The target is a GyrI-like domain-containing protein from Paludibaculum, or possibly one domain of it.

Target sequence: MPEPTLLTLAPQPALVIRATTAPDQIAAVLHRCLPAVWQCAVARGATISGAPFTRYLQFDEQGLMEIEVGMPVLEAVEGQDPVQAVELPGGPCATLVHEGVYERLPATHMALDEWLESKGRQPAGPRWESYVTDPGNTPDPSDWRTLLAQPLVPE

The binder is a helical miniprotein of 64 residues, starting as: MSELEKLLEKWRKRFLKKYKEMKEKGEDPDEFFENFLKTVGFLKFLFPDEPDFLDKIEEEVKKR

Predicted structure:
Amino acid sequence: MPEPTLLTLAPQPALVIRATTAPDQIAAVLHRCLPAVWQCAVARGATISGAPFTRYLQFDEQGLMEIEVGMPVLEAVEGQDPVQAVELPGGPCATLVHEGVYERLPATHMALDEWLESKGRQPAGPRWESYVTDPGNTPDPSDWRTLLAQPLVPE
Amino acid sequence: MSELEKLLEKWRKRFLKKYKEMKEKGEDPDEFFENFLKTVGFLKFLFPDEPDFLDKIEEEVKKR
Repeated sequence: MPEPTLLTLAPQPALVIRATTAPDQIAAVLHRCLPAVWQCAVARGATISGAPFTRYLQFDEQGLMEIEVGMPVLEAVEGQDPVQAVELPGGPCATLVHEGVYERLPATHMALDEWLESKGRQPAGPRWESYVTDPGNTPDPSDWRTLLAQPLVPE
Repeated sequence: MSELEKLLEKWRKRFLKKYKEMKEKGEDPDEFFENFLKTVGFLKFLFPDEPDFLDKIEEEVKKR
């Protein structure tokens, strides 16, 4: 597994659907919501500028998660209910590449948490993961790559 | 043509128009093209009942 990288991101316009889900239902949320996000982007004439993503907004005491699933766009456009226009934050960020099947993502998220603690860096807001390989043209799951992005409080 | 297929065609045509505009401005559209292809691949995963039409879209844009 690669080591995390520290960098500075530009702010990123995006279209998302916000959902509440149990962790074992995230794949179902992606399959339901990303087509709707893509359809909205097409209807608004938006230019999709990168990989689809899941952003983890918060967790409740029952283990349910509030997430945003979406796609980045080159220029901000209005959403169309239930799709919302948002901006992923710019600024200091830690990234980590996850290799392989999605079922191992929790271990990679934990490794990023441990690494940030070891560096004394503080999260500045919700983390997201971007599915940077396309599964439709990447038949071996061992070749799949997912990029984690954690905004940080400036040093 | 289904509603989904109509949207896919609209999306493909807009991609080609934007791609040509970037080239005319002297911009390098390679990242734009690669992002489009990755999105097609993701849509094959999301719309498993549309593989032939999505393969057609992919083939057409590779001719760019």

The site on the target includes a helix bearing His31, Leu34, Pro35, Trp38, Gln39 and Val42, the loop from Gly45 to Pro52 that follows it, and a separate stretch from Tyr131 to Asn137. Every structure and outcome here is a computed prediction, untested by experiment.

The first mutant changes the binder's Arg14 to Gly. In helix 1, the arginine hydrogen-bonds to the backbone of the target's Val42 and rests against its Gly45. Is the mutant predicted to bind more tightly or more loosely? Neither; it about matches the starting design, which stays. Glycine makes no lasting contact, so the arginine's interactions seem dispensable.

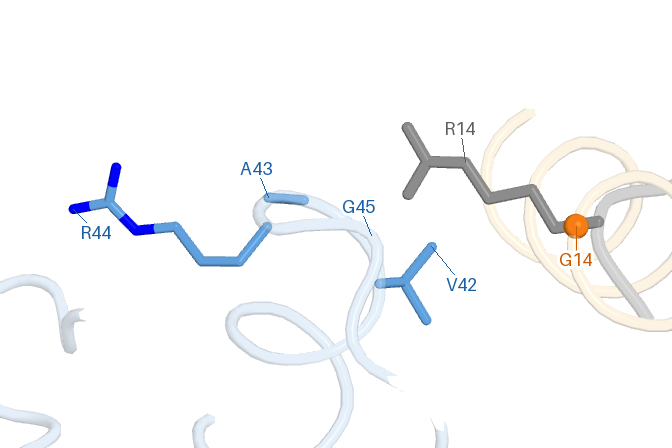
Arg14 to Gly near the target's Val42 and Gly45, with the old side chain gray, the new one orange and target residues blue. In every panel, a dashed line is a polar contact in that particular model; the text counts only contacts that most of the models share.

In helix 2, the binder's Asn35 lies against the target's Ser49 and hydrogen-bonds to its backbone. Would Asn35 to Val be expected to raise or lower binding? Raise it, by a large margin, and the swap is kept. Valine nestles against the target's Ile48, Ser49 and Gly50, while the binder's Lys38 gains a hydrogen bond to the backbone of the target's Val132. A compact nonpolar group probably covers this loop better than an amide, which is costly to strip of water.

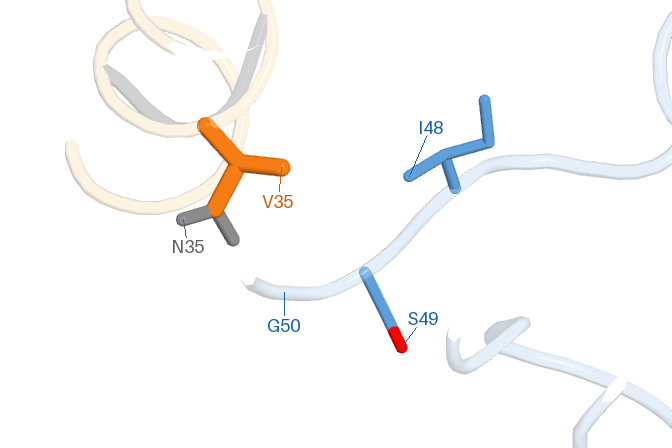
Asn35 to Val beside the target's Ile48, Ser49 and Gly50.

The binder's Leu43, in helix 2, touches the target's Trp38, and Phe47, in the following loop, touches the target's Pro35 and Trp38. Are Leu43 to Tyr and Phe47 to Gln tolerated together? No, predicted affinity falls sharply, and the pair is dropped. The mutant cannot be placed reliably on the target. Extra bulk at 43 or polarity at 47 could spoil this nonpolar patch, but their effects cannot be separated.

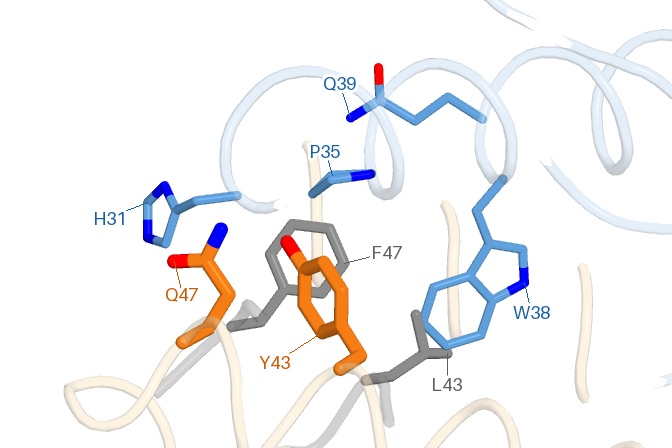
Leu43 to Tyr and Phe47 to Gln near the target's Pro35 and Trp38.

Phe42, in the binder's helix 2, sits among the target's Pro52, Tyr131, Asp134 and Pro135. Does Phe42 to Trp do anything to binding? Yes, it plainly strengthens predicted binding, and joins Val35 in the best design so far. Tryptophan keeps those neighbors, reaches the target's Leu34 and hydrogen-bonds to the backbone of its Tyr131. The larger ring probably fills the space more completely.

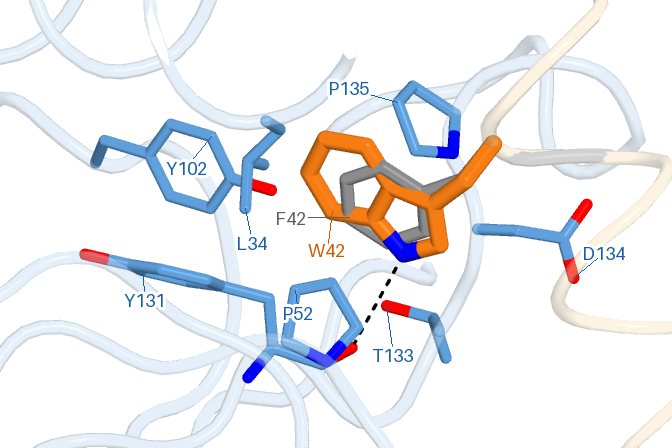
Phe42 to Trp among the target's Leu34, Pro52, Tyr131, Asp134 and Pro135.

Further along helix 2, the binder's Phe45 leans on the target's His31 and Pro135. Does Phe45 to Val give a tighter or a looser binder? Neither; computed affinity is about level, and phenylalanine stays. Valine touches only Pro135, suggesting that the ring's reach to His31 adds little.

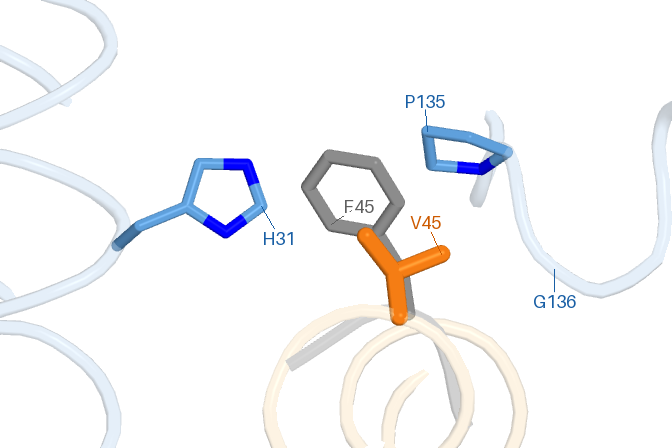
Phe45 to Val beside the target's His31 and Pro135.

The binder's Lys18, in helix 1, only grazes the target's Thr47 and Leu74. Would Lys18 to Met be expected to raise or lower binding? Neither, so it is not kept. Methionine settles against Thr47, and the binder's Lys10 and Phe32 pick up the target's Val42 and Leu74, respectively. The binder's Arg14 shifts its backbone hydrogen bond from the target's Val42 to Gly45, and Trp42 loses its bond to the target's Tyr131. These gains and losses may cancel.

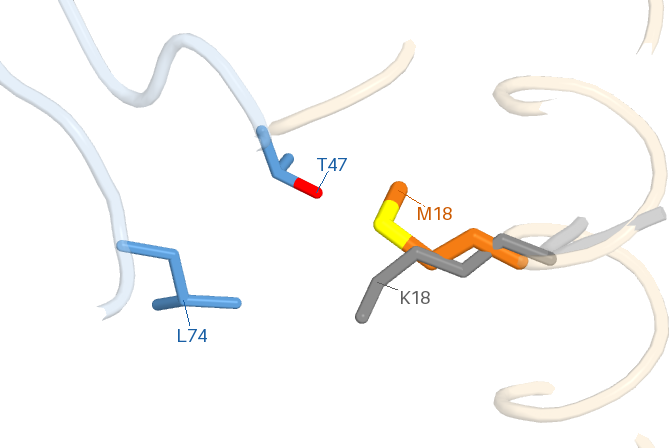
Lys18 to Met near the target's Thr47 and Leu74.

Trp11, in the binder's helix 1, lies against the target's Trp38 and Val42. Is Trp11 to His tolerated without loss of affinity? No, the prediction is plainly weaker, and tryptophan stays. Histidine keeps both neighbors and even hydrogen-bonds to Trp38, while the binder's Lys10 and Lys38 add contacts with the target's Val42 and Asp134. These apparently cannot replace a broad, nonpolar ring.

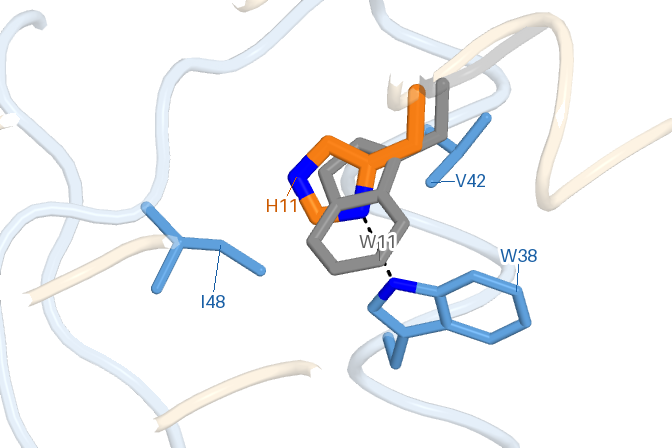
Trp11 to His beside the target's Trp38 and Val42.

The binder's Lys44, in helix 2, hydrogen-bonds to the target's Asn137. Does Lys44 to Ser do anything to binding? Yes, it greatly weakens predicted binding and is discarded. Serine has no stable contact. The binder also loses the hydrogen bonds from Glu58, in helix 3, to Asn137 and from Trp42 to the target's Tyr131, though its Lys10 now meets the target's Val42. The spread of losses suggests that lysine helps keep this region in shape, beyond making its own bond.

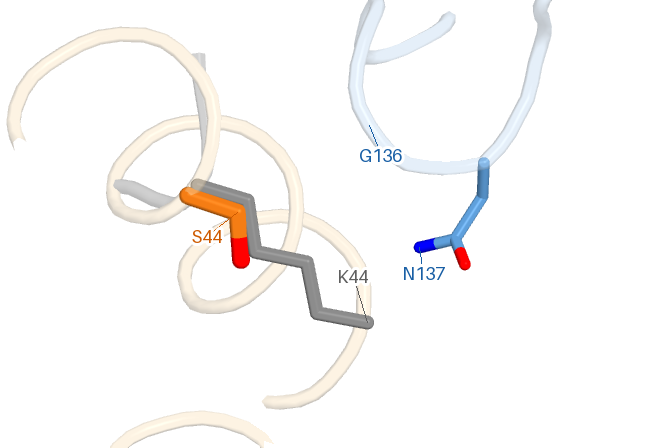
Lys44 to Ser near the target's Gly136 and Asn137.

The binder's Leu43, which rests on the target's Trp38, now changes alone. Does Leu43 to Gly give a tighter or a looser binder? Far looser in the prediction, so leucine remains. No dependable bound arrangement emerges. Glycine removes the nonpolar side chain and tends to destabilize helices, and either effect could be responsible.

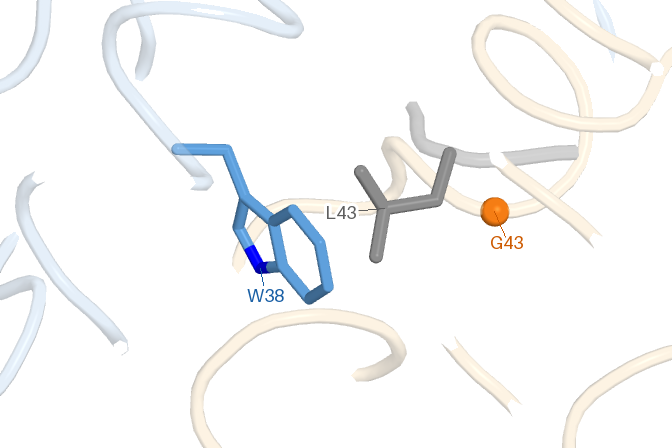
Leu43 to Gly beside the target's Trp38.

In helix 2, the binder's Lys38 hydrogen-bonds to the backbone of the target's Val132. Would Lys38 to Arg be expected to raise or lower binding? Neither, most likely, and lysine is retained. Arginine keeps the positive charge but merely brushes the target's Val132 and Asp134, so that hydrogen bond appears optional.

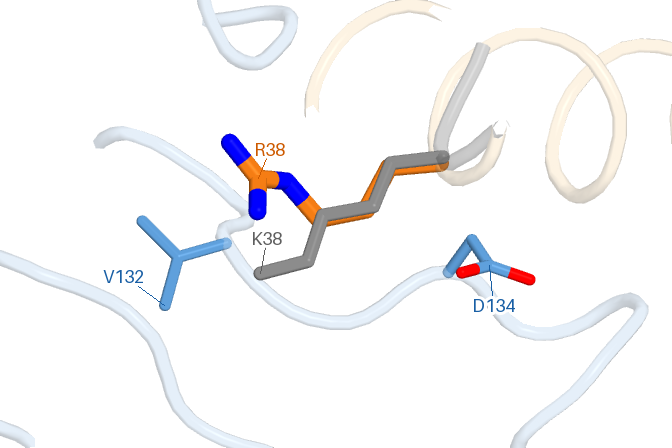
Lys38 to Arg near the target's Val132 and Asp134.

The binder's Leu46, at the end of helix 2, fits against the target's His31, Leu34 and Pro35. Is Leu46 to Ser tolerated? No, predicted affinity plainly drops, and leucine stays. Serine reaches only Pro35. Hydrogen bonds from the binder's Gly41, Trp42 and Glu58 to the target's Gly136, Tyr131 and Asn137, respectively, also vanish. Leucine's nonpolar bulk probably helps seat the whole helix.

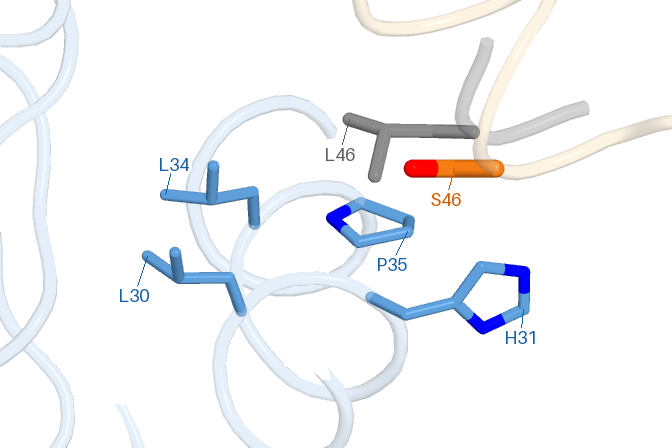
Leu46 to Ser near the target's His31, Leu34 and Pro35.

The binder's Arg14 hydrogen-bonds to the backbone of the target's Val42, and its Lys44 to the target's Asn137. Do Arg14 to Lys and Lys44 to Val together do anything to binding? Yes, they severely weaken it in the prediction, and neither is kept. The mutant's position on the target is uncertain. Earlier single swaps make position 44 the likelier cause, though this pair cannot establish that.

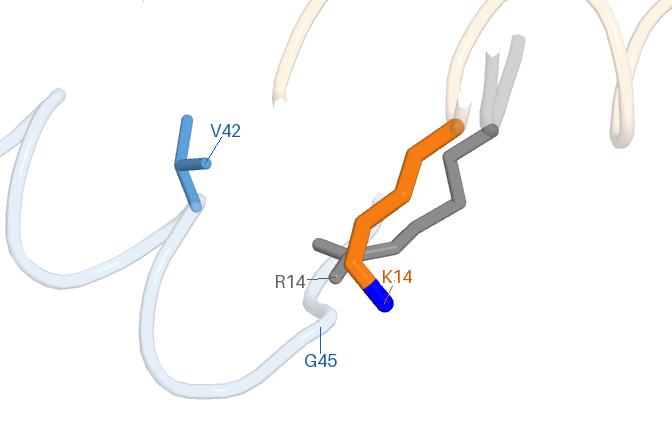
Arg14 to Lys near the target's Val42 and Gly45, with the mutant overlaid on the earlier design's pose.

In helix 1, the binder's Leu7 touches the target's Trp38. Does Leu7 to Lys give a tighter or a looser binder? Neither; modelled affinity matches the best design so far, which stands. Lysine still lies along Trp38 and adds a hydrogen bond to the target's Gln39. Its hydrocarbon stem probably substitutes for leucine.

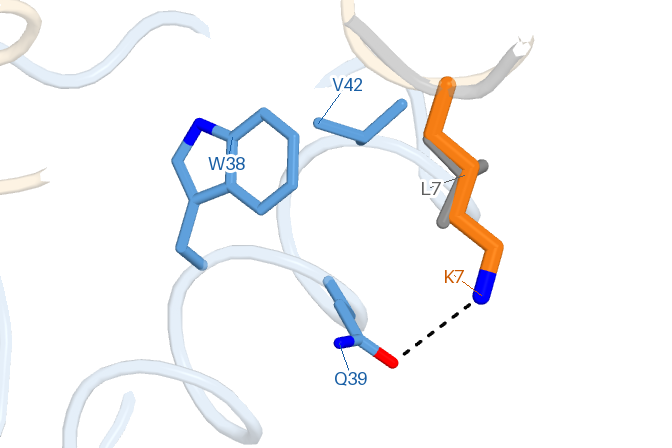
Leu7 to Lys beside the target's Trp38 and Gln39.

Also in helix 1, the binder's Lys10 skims the target's Val42, whose backbone accepts a hydrogen bond from the binder's Arg14. Would Lys10 to Leu with Arg14 to Gln be expected to raise or lower binding? Plainly raise it, and both are carried forward. Leucine sits against Val42 and glutamine preserves the backbone bond. Better nonpolar cover may help, but neither swap can be credited alone. The binder's Lys44 and Glu58 lose their hydrogen bonds to the target's Asn137, so those bonds alone are unlikely to explain why Lys44 matters.

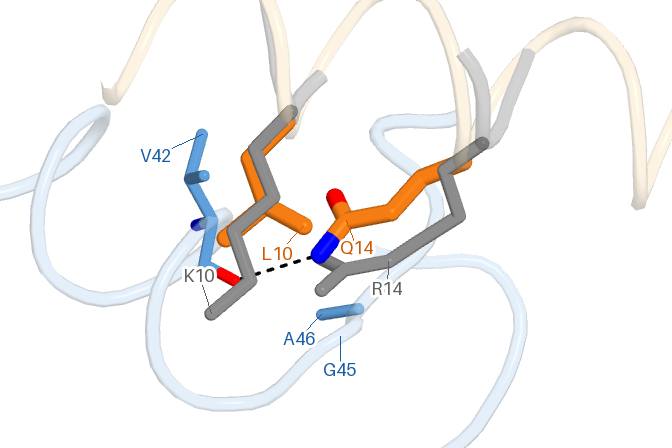
Lys10 to Leu and Arg14 to Gln near the target's Val42, Gly45 and Ala46.

In this updated design, the binder's Phe45 still touches the target's His31 and Pro135. Is Phe45 to Val tolerated here? Yes, with predicted affinity about unchanged, and it is not adopted. Valine again holds only Pro135, reinforcing the idea that a ring is unnecessary.

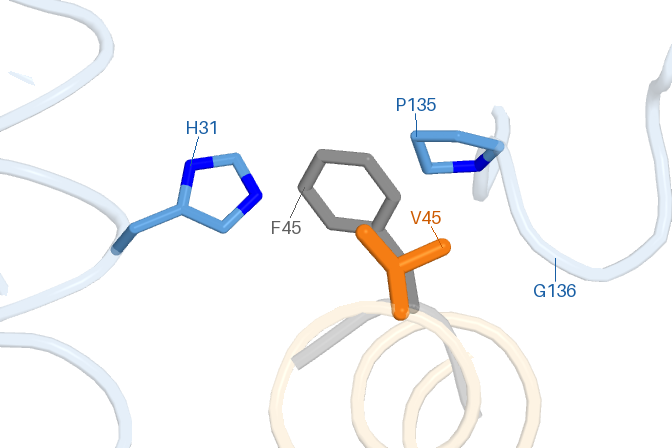
Phe45 to Val in the updated design, beside the target's His31 and Pro135.

Leu8, in the binder's helix 1, rests against the target's Trp38. Does Leu8 to Met do anything to binding? Not really; it is computed to be neutral, and leucine stays. Methionine keeps the contact, probably because it is similar in size and also nonpolar.

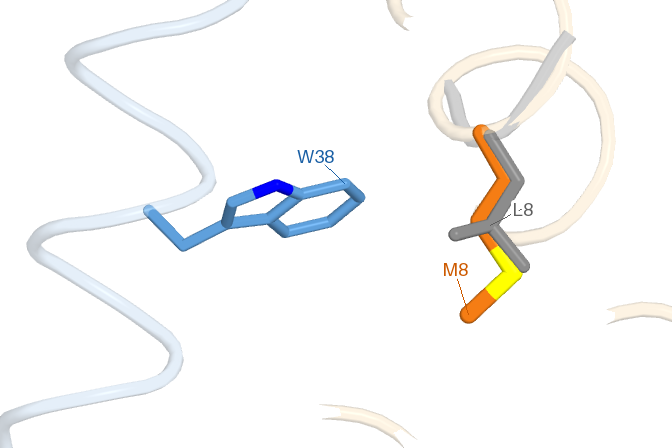
Leu8 to Met beside the target's Trp38.

The binder's Leu37, in helix 2, has only glancing contact with the target's Asn137. Does Leu37 to Ile give a tighter or a looser binder? Neither is predicted, so the swap is set aside. Isoleucine is just as marginal, and although the binder's Phe32 gains contact with the target's Leu74, this apparently counts for little.

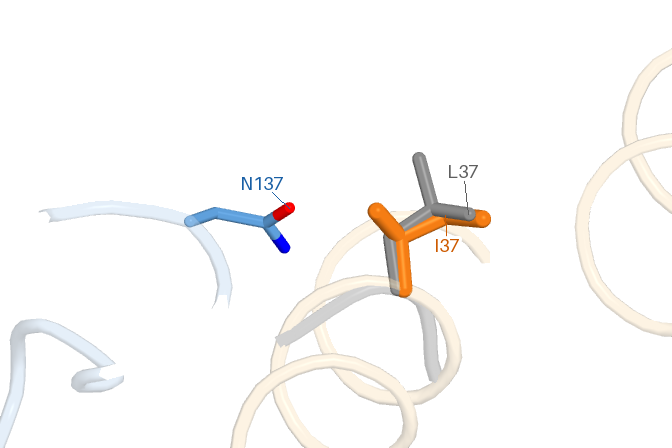
Leu37 to Ile near the target's Asn137.

Would changing the binder's Phe45 to Tyr, beside the target's His31 and Pro135, be expected to raise or lower binding? Neither, most likely, and phenylalanine remains. Tyrosine keeps both contacts, and its hydroxyl seems to find nothing useful to do.

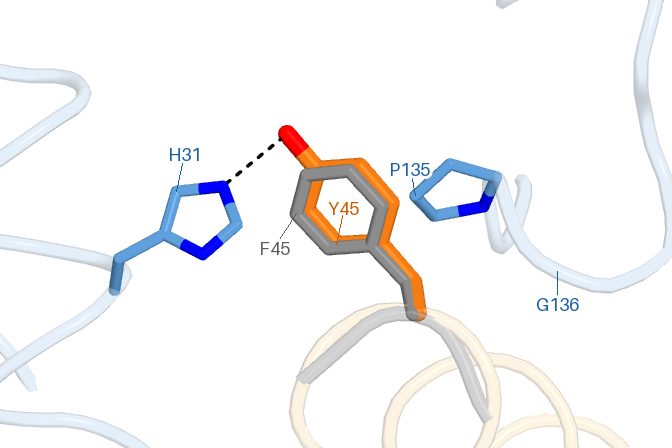
Phe45 to Tyr beside the target's His31 and Pro135.

The best design overall carries Lys10 to Leu, Arg14 to Gln, Asn35 to Val and Phe42 to Trp. It is predicted to bind far better than the starting design, with a confidently modelled interface.

Final sequence: MSELEKLLELWRKQFLKKYKEMKEKGEDPDEFFEVFLKTVGWLKFLFPDEPDFLDKIEEEVKKR

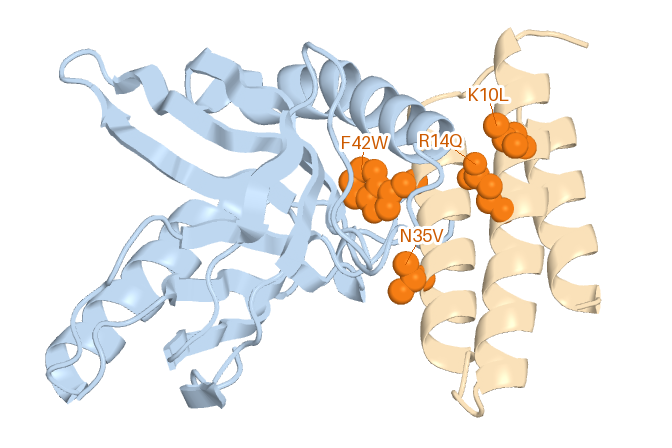
The final complex, with the target pale blue, the binder pale orange and side chains that differ from the start as orange spheres.

The predictions favor well-fitted nonpolar side chains on this target. Its helix is best served by the binder's large Trp11 against Trp38 and Val42, Leu43 against Trp38, and Leu46 across His31, Leu34 and Pro35. Binder Leu4, Leu7, Leu8 and Phe47 also surround the target's Trp38, and the pairing of Leu10 with Gln14 is favored beside the target's Val42.

The target's loop from Ile48 to Gly50 prefers a compact valine to asparagine at binder position 35. The space bounded by the target's Leu34, Pro52, Tyr131 and Pro135 prefers tryptophan at binder position 42, probably for its size, since its hydrogen bond is absent from the final model. Lysine is worth keeping at binder position 44, although the contacts do not fully explain why.

Binder positions 7, 8, 18, 37, 38 and 45 accept the swaps tried with little predicted change. What the predictions discourage is putting small or more polar residues at 11, 43 or 46, shortening Lys44, or giving up nonpolar surface for the sake of an extra hydrogen bond.